The target is an SMI1/KNR4 family protein from Enterobacter, possibly a single domain of it, and the binder is a 125-residue nanobody. All structures and outcomes described here were computed, and none was measured experimentally.

Target sequence: MKYFLPILHTKRSGILTIDDYYKDLVVNKKILAENFIPFAIDGGGFPYCVGINDGAVCFCDLENQEEIYLEPNFEIFIGKIIPQDKAW

Starting nanobody: QVQLVESGGGLVQAGGSLRLACIASGRASDLNVTAWFRQAPGKEREFVAAIKKTRDSTYYGESVKGRFTISRDNAKNTVYLQMNRLKPEDTAVYFCAASKRNLLLFYQEKSYDFWGQGTQVTVSS

In silico complex, binder last:
Amino acid sequence: MKYFLPILHTKRSGILTIDDYYKDLVVNKKILAENFIPFAIDGGGFPYCVGINDGAVCFCDLENQEEIYLEPNFEIFIGKIIPQDKAW
Amino acid sequence: QVQLVESGGGLVQAGGSLRLACIASGRASDLNVTAWFRQAPGKEREFVAAIKKTRDSTYYGESVKGRFTISRDNAKNTVYLQMNRLKPEDTAVYFCAASKRNLLLFYQEKSYDFWGQGTQVTVSS
């Protein structure tokens, strides 16, 4: 995971927000299902998403158009980004 | 390598019910997403419903939500579409489609690798 998408957008900043990335991928390009909210991207530009219906965290392989299930929810996902030995 | 056969189509009165079956054979054990599409005369093929093995997730087109139920019987390699409160606008050829991938764009017909031949559903008024 490369970085989190910001929530707020300013037209002058050029920084993509969650809403901008959603509109681009779902509405404009139609390469991401409308059931997902992107919240981060990897080094290749592919999104990490939260499923609207179940809250599950997935990685979206836009090249192969495949959803890769990661964790049941965001809390568990965030907990696994911090290695177990560093939680001490 | 995977063959899909639809069954259960037919003629039914408006307000009635039908149950379609999509029976998978061949190397079908690895199928993840199975979906139903339909095509009315003179119209484009339309997404109806999908079911994924991943998390047993189900998805429905807006025109059928609340009336249709998709389900899976892994022992029989069969996916069912229960169609209730049928309307004349539900009249179409219904197609089963499937993929071994956990499809991101499961509502798009182009995403699917395997297709059945279709079964006619006719709803009379």

Numbering is sequential along each chain rather than by an antibody scheme. The site comprised the target's strand residues Phe36, Cys60, Gln65, Glu66, Glu67 and Tyr69, with loops including Lys30 to Ala33, Asn35, Asn53 and Asp54. The nanobody approached it with CDR2 (here positions 52 to 59) and CDR3 (101 to 108). All substitutions were in the nanobody.

## Variant 1

R101K/N102L/F106Y altered CDR3 of the starting design. Arg101 had hydrogen-bonded to the backbone of target Asn64, Asn102 had paired backbones with Glu67, and Phe106 had grazed Ala33 and Asn35. Predicted binding was essentially unchanged, and the starting design was retained. The variant could not be placed reliably, leaving its contacts unknown.

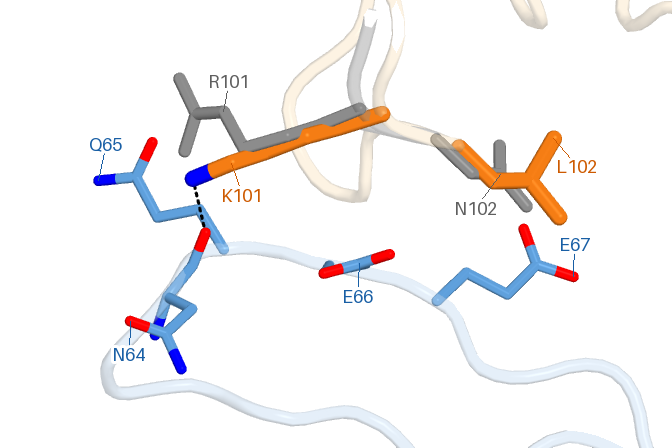
N102L and R101K near target Asn64 to Glu67, with old side chains gray, new ones orange and target residues blue. Each close-up shows one of several predicted models, with close polar atoms joined by dashes; a bond that most other predictions lack is treated as absent in the text.

## Variant 2

In N102I/L103A/L104F, the residues replaced were Asn102, bonded to target Glu67; Leu103, which brushed Gln65; and Leu104, which packed against Leu32, Phe36, Cys60, Gln65 and Glu66. The combination was predicted to weaken binding. No dependable pose emerged, but a rigid ring may have fitted poorly in the space around Leu104.

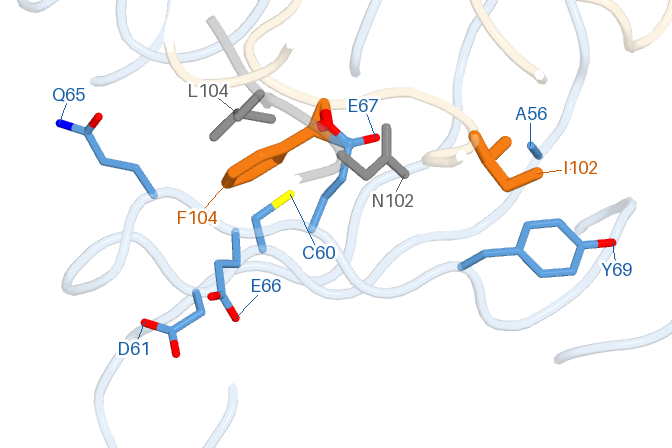
L104F and N102I beside target Cys60, Gln65, Glu66 and Glu67.

## Variant 3

L103R/L104H/L105T replaced the peripheral Leu103, the enclosed Leu104, and Leu105, which rested on target Ile31, Leu32 and Ala33. Predicted binding was reduced. The geometry was uncertain, though more polar side chains plausibly suited this largely nonpolar patch less well.

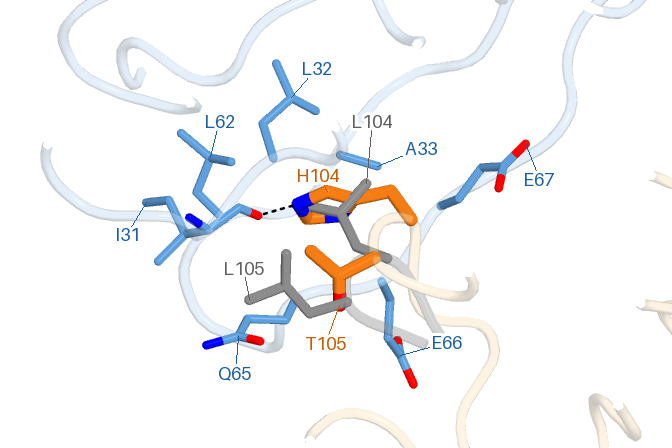
L104H and L105T with target Ile31, Leu32, Ala33 and Gln65.

## Variant 4

R55N/S57T/Y59I changed CDR2. Arg55 had formed a salt bridge with target Asp54 and lain against Ala56 and Tyr69, while Ser57 had lightly touched Asp54, and Tyr59 Asn35 and Asn53. These substitutions were predicted to destabilize the complex. With no reliable pose, losing arginine's charge and reach was only one possible cause.

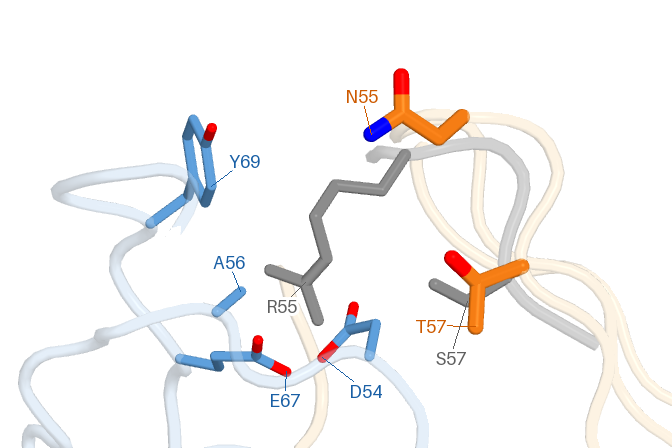
R55N and S57T, superposed on the earlier pose, near target Asp54, Ala56 and Tyr69.

## Variant 5

R101E/L104F/L105M reversed the charge beside target Asn64 and replaced the leucines covering Ile31, Leu32 and Phe36. Weaker binding was predicted, and the placement was unresolved. Glu101 may have been repelled by target Glu66, and Phe104 had also featured in the weaker variant 2.

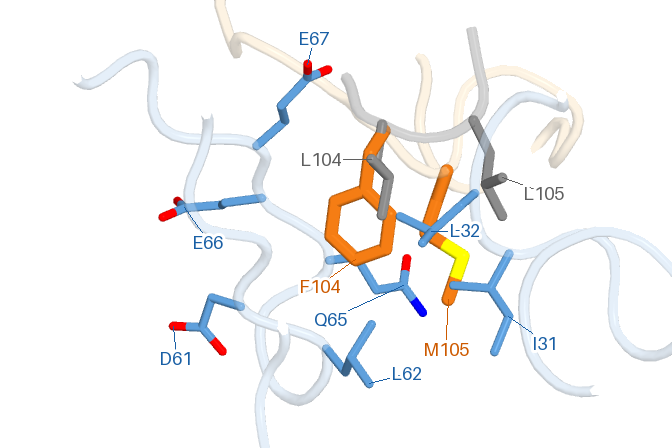
L104F and L105M among target Ile31, Leu32, Leu62 and Gln65.

## Variant 6

S57T/R101K/F106Y made conservative changes at Ser57, which skimmed target Asp54; Arg101, bonded to the Asn64 backbone; and Phe106, at the edge of Ala33 and Asn35. Predicted binding was greatly improved, and this became the best design so far.

Thr57 packed against target Asn53 and Asp54 and hydrogen-bonded to Asp54. Tyr106 settled on Ala33 and Asn35, hydrogen-bonding to the latter, and Lys101 preserved the Asn64 bond. The nanobody's Thr58 also gained a backbone hydrogen bond to target Asn53, while Leu104 reached Leu62 and Leu105 reached Gln65. An added methyl and hydroxyl apparently turned glancing contacts into close ones. No substitution was isolated, however, and each had already appeared, in other company, without a gain.

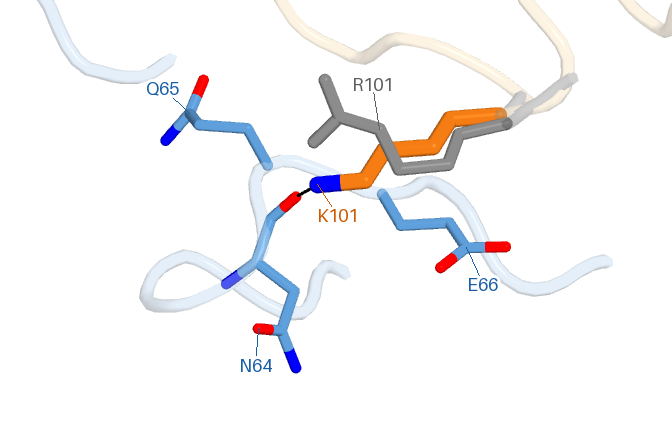
R101K beside target Asn64, Gln65 and Glu66.

## Variant 7

R55L/N102A/L104R was built on variant 6, where Arg55 paired with target Asp54, Asn102 bonded to Glu67, and Leu104 sat among Phe36, Cys60 and Leu62. It was predicted to destabilize the complex severely. No trustworthy pose was found; removing a salt bridge and putting a charge in a nonpolar pocket could both have contributed.

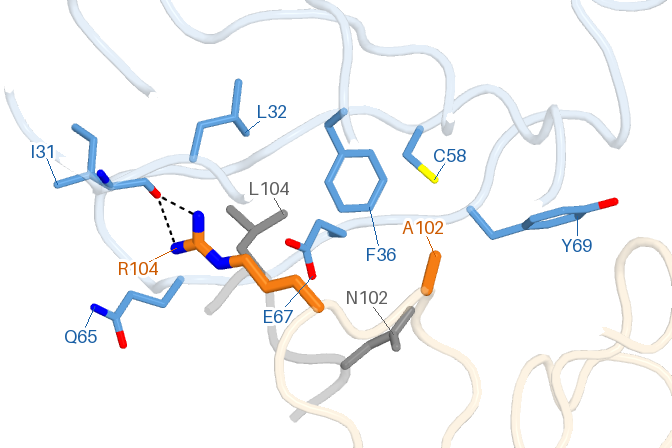
L104R and N102A with target Leu32, Phe36, Gln65 and Glu67.

## Variant 8

T58N/Y59F/Y106R altered Thr58, whose backbone bonded to target Asn53; Tyr59, lying on Asn35 and Asn53; and Tyr106, hydrogen-bonded to Asn35. Predicted binding fell sharply. The binding mode was unclear, but both tyrosine hydroxyls, natural partners for asparagine amides, had been removed.

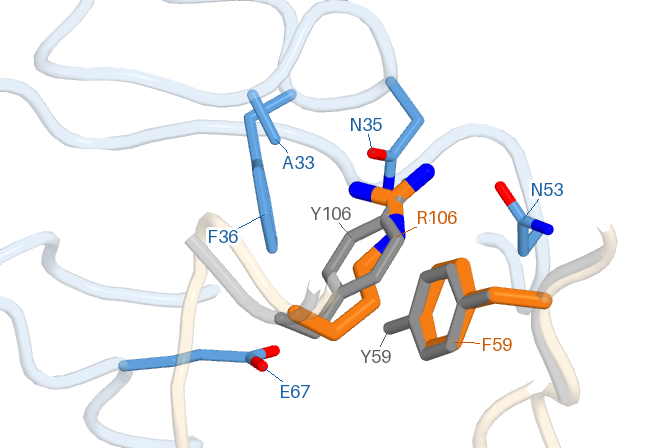
Y59F and Y106R, superposed on the earlier pose, near target Ala33, Asn35 and Asn53.

## Variant 9

R55W/T57K/Y107F replaced Arg55 and Thr57, both bonded to target Asp54, and Tyr107, which rested on Ala33. The set was predicted to weaken binding greatly and gave no reliable placement. Tryptophan could not form a salt bridge, and lysine may have been too long for threonine's close fit.

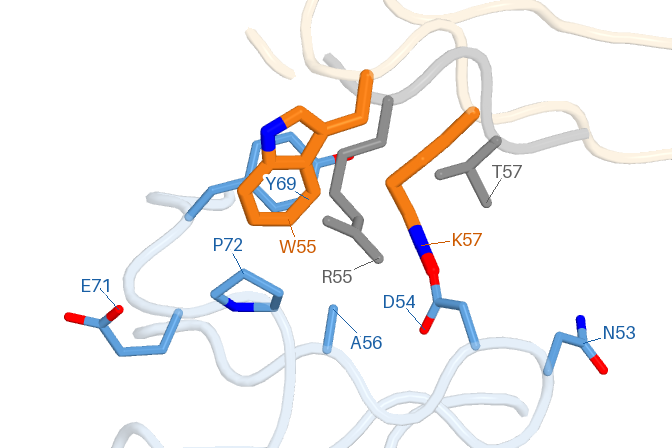
R55W and T57K around target Asn53, Asp54, Tyr69 and Pro72.

## Variant 10

R55L/Y59L/K101Q changed Arg55, spanning target Asp54, Ala56, Tyr69 and Pro72; Tyr59, on Asn35 and Asn53; and Lys101, bonded to Asn64. Predicted binding was much reduced. Leu55 only skimmed the target, Leu59 kept Asn53 but lost Asn35, and Gln101 lacked the Asn64 bond. Thr57 and Thr58 also lost their hold on target Asn53. Shorter side chains and less positive charge seemed to loosen the grip on this acidic surface.

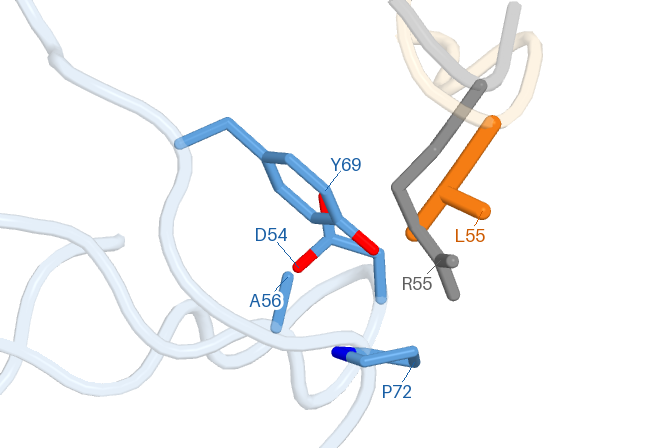
R55L with target Asp54, Ala56, Tyr69 and Pro72.

## Variant 11

K52W/L105M/Q108W replaced Lys52, salt-bridged to target Glu67; Leu105, against Ile31, Leu32 and Gln65; and Gln108, which grazed Lys30. Marked destabilization of the complex was predicted. No pose could be trusted, although the lost charge pair and added bulk were plausible causes.

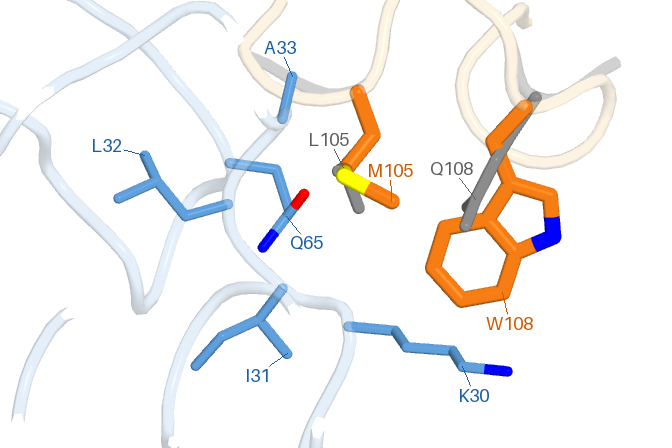
L105M and Q108W near target Lys30, Ile31, Leu32 and Ala33.

## Variant 12

T57I/Y59F/L104D removed the hydroxyls of Thr57 and Tyr59, which faced target Asp54, Asn53 and Asn35, and replaced Leu104 in its pocket by Phe36 and Cys60. Binding was predicted to be far weaker. The nanobody adopted a different pose, with Ile57 and Phe59 making no stable contact. Asp104 hydrogen-bonded to target Asn35 and Asn53 but lay near the like-charged Asp54. The carboxylate had probably abandoned a pocket unsuited to it.

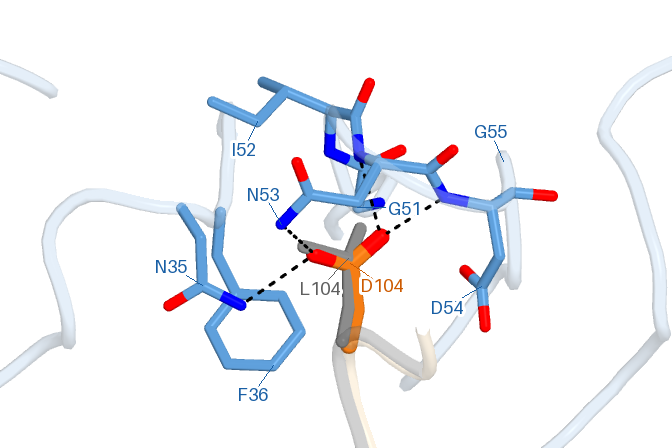
L104D, with the two designs superposed, beside target Asn35, Phe36, Asn53 and Asp54.

## Variant 13

T57N/L103Q/Y107L changed Thr57, fitted against target Asn53 and Asp54; Leu103, just touching Gln65; and Tyr107, on Ala33. A large reduction in binding was predicted. Without a dependable structure the cause was unclear, though asparagine may not have reproduced threonine's compact fit.

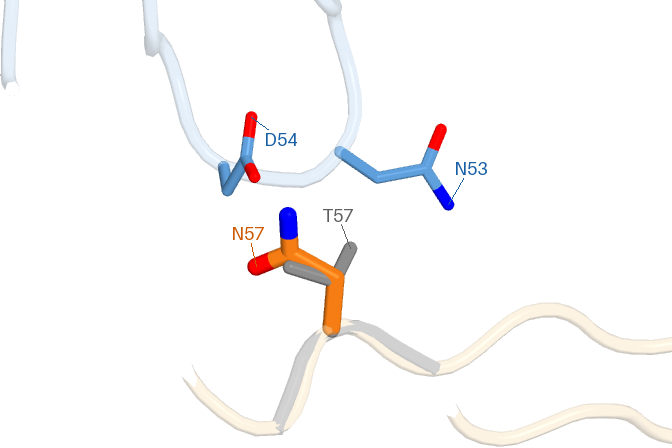
T57N, superposed on the earlier pose, with target Asn53 and Asp54.

## Variant 14

T58E/Y59F/L103I altered Thr58 and Tyr59, both contacting target Asn53, and Leu103 at the margin of Gln65. This was predicted to weaken binding substantially, and the pose remained undetermined. Glu58 may have brought negative charge too near target Asp54. Y59F had now accompanied three large losses, though never alone.

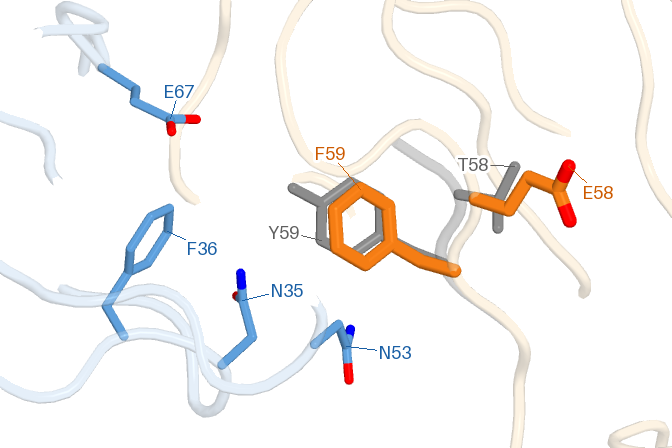
Y59F and T58E near target Asn35, Phe36 and Asn53.

## Variant 15

N102A/L105Q/Y106N replaced Asn102, bonded to target Glu67; Leu105, packed on Ile31 and Leu32; and Tyr106, on Ala33 and Asn35. Predicted binding was reduced. Ala102 retained the backbone pairing with Glu67, but Gln105 and Asn106 only brushed the target. Leu104 gained contact with target Leu32 and a backbone bond to Ala33, which apparently did not offset the lost packing.

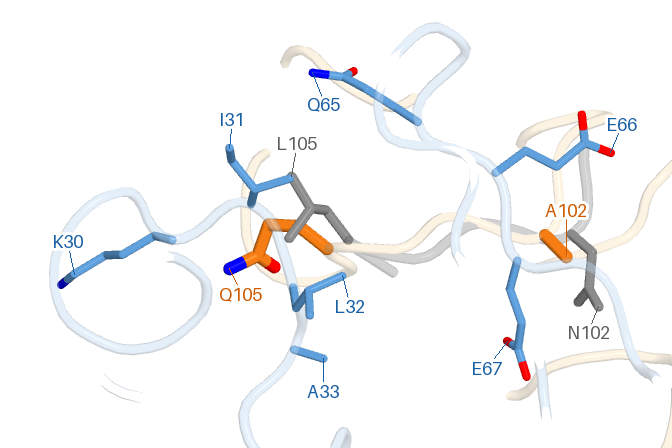
L105Q and N102A with target Ile31, Leu32, Ala33 and Glu67.

## Variant 16

L103H/L104I/L105F exchanged the leucines that respectively grazed target Gln65, filled the Phe36 pocket, and covered Ile31 and Leu32. The complex was predicted to be strongly destabilized. Local contacts did not explain this: His103 hydrogen-bonded to the Gln65 backbone, and Ile104 and Phe105 still packed extensively. However, Arg55 lost target Ala56, and Thr57 and Thr58 lost contacts with Asn53, suggesting that reshaping CDR3 had displaced CDR2.

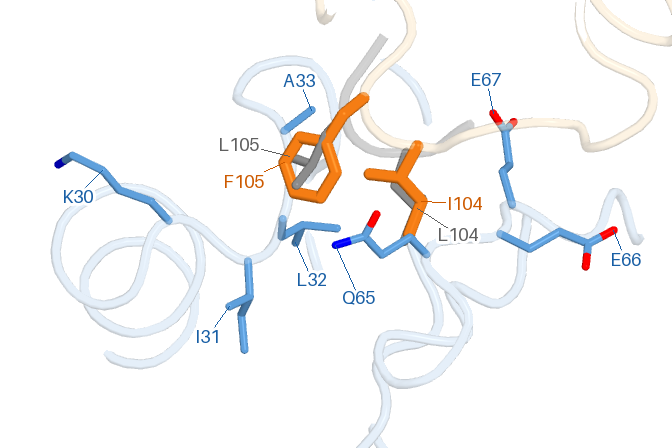
L104I and L105F among target Ile31, Leu32, Ala33 and Gln65.

## Variant 17

L103M/L105F/Y106R changed Leu103 beside target Gln65, Leu105 on Ile31 and Leu32, and Tyr106 on Ala33 and Asn35. Predicted binding dropped steeply. In a different pose, Met103 took over the target's Leu32 and Cys60, Phe105 moved to Asn35 and Phe36, and Arg106 formed a salt bridge with Glu67. These new contacts seemingly could not replace the original arrangement.

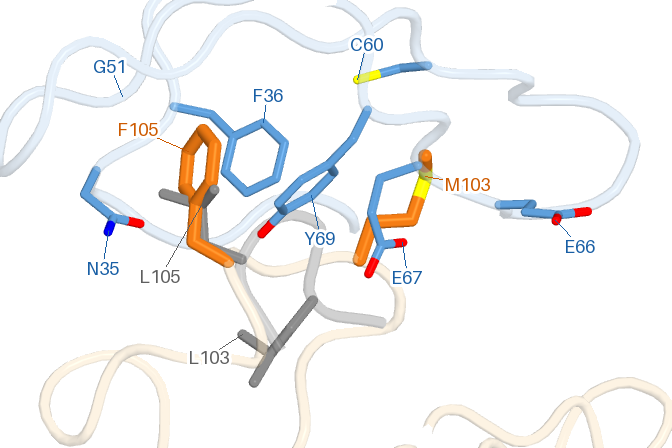
L105F and L103M, with the two designs superposed, near target Asn35, Phe36, Cys60 and Glu67.

## Variant 18

K52R/L104E/L105I altered Lys52, paired with target Glu67, and the leucines packed against Phe36, Cys60, Ile31 and Leu32. Much weaker binding was predicted, with no reliable placement. Glu104 was the likeliest cause, as it would have put a negative charge in a nonpolar pocket bordered by target Glu66 and Glu67.

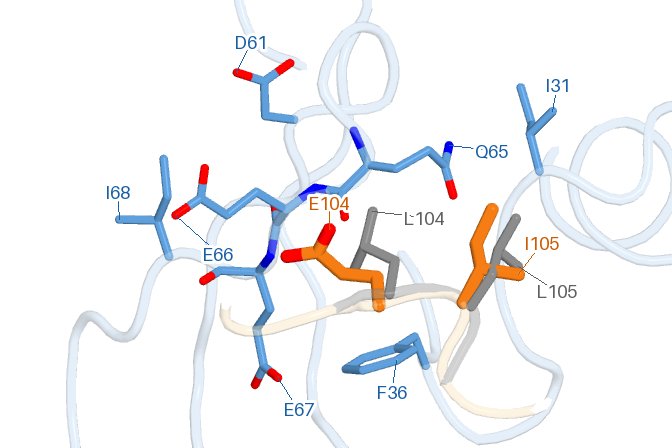
L104E and L105I, superposed on the earlier pose, with target Phe36, Gln65, Glu66 and Glu67.

## Variant 19

N32Q/T54I/N102L changed the nanobody's Asn32, a CDR1 residue without stable target contact; Thr54, against target Tyr69; and Asn102, bonded to Glu67. The combination was predicted to strengthen binding and replaced variant 6 as the best design so far.

Gln32 stayed out of contact, Ile54 packed on target Tyr69, and Leu102 kept the backbone pairing and packing with Glu67 while losing a hydrogen bond. Lys52 gained a salt bridge to target Asp54 as Arg55 lost its own, along with its Ala56 contact. Leu104 added packing on Leu32 and a backbone bond to Ala33. Isoleucine plausibly suited the aromatic ring better than threonine, but individual contributions were not separated, and N102L had been part of the neutral variant 1.

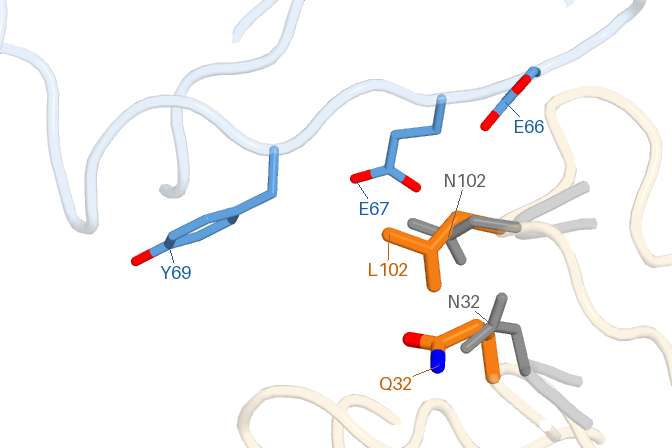
N102L and N32Q with target Glu66, Glu67 and Tyr69.

## Final design and target preferences

Variant 19, carrying N32Q/T54I/S57T/R101K/N102L/F106Y, was the best overall. Its predicted binding was greatly improved over the start, although the modelled interface was only moderately confident.

Final sequence: QVQLVESGGGLVQAGGSLRLACIASGRASDLQVTAWFRQAPGKEREFVAAIKKIRDTTYYGESVKGRFTISRDNAKNTVYLQMNRLKPEDTAVYFCAASKKLLLLYYQEKSYDFWGQGTQVTVSS

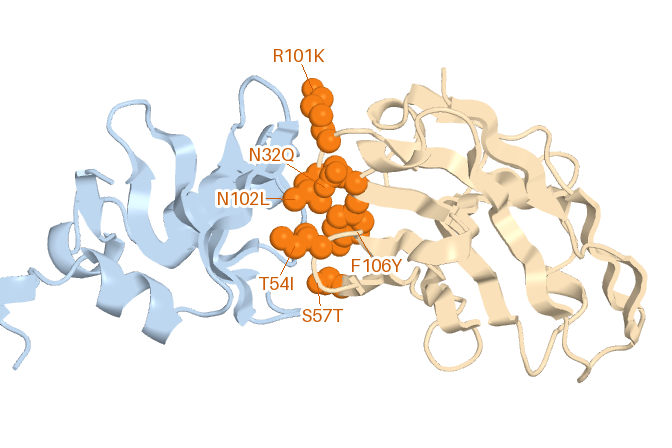
The final complex, with the target pale blue, the nanobody pale orange and side chains differing from the start as orange spheres.

Because substitutions came in groups, the preferences at single positions were inferences. In CDR3, the predictions favored Leu104 in the target's pocket of Leu32, Phe36, Cys60 and Leu62, and Leu105 over Ile31 and Leu32. Every variant replacing either had weaker predicted binding, even with another hydrophobic residue. Backbone bonds from positions 102 and 104 to target Glu67 and Gln65 held the loop, with leucine acceptable at 102. Tyrosines at 106 and 107 covered target Ala33, the former also bonding to Asn35, and Lys101 lay against Glu66.

In CDR2, the predictions favored Lys52 between target Asp54 and Glu67, Ile54 and Arg55 against Tyr69, the small hydroxyl-bearing Thr57 at Asp54, and Thr58 and Tyr59 at Asn53. They disfavored charged or aromatic residues at 104, new acidic residues near the target's carboxylates, removal of the interface's positive charges or tyrosine hydroxyls, and CDR3 changes that gained local contacts while loosening CDR2.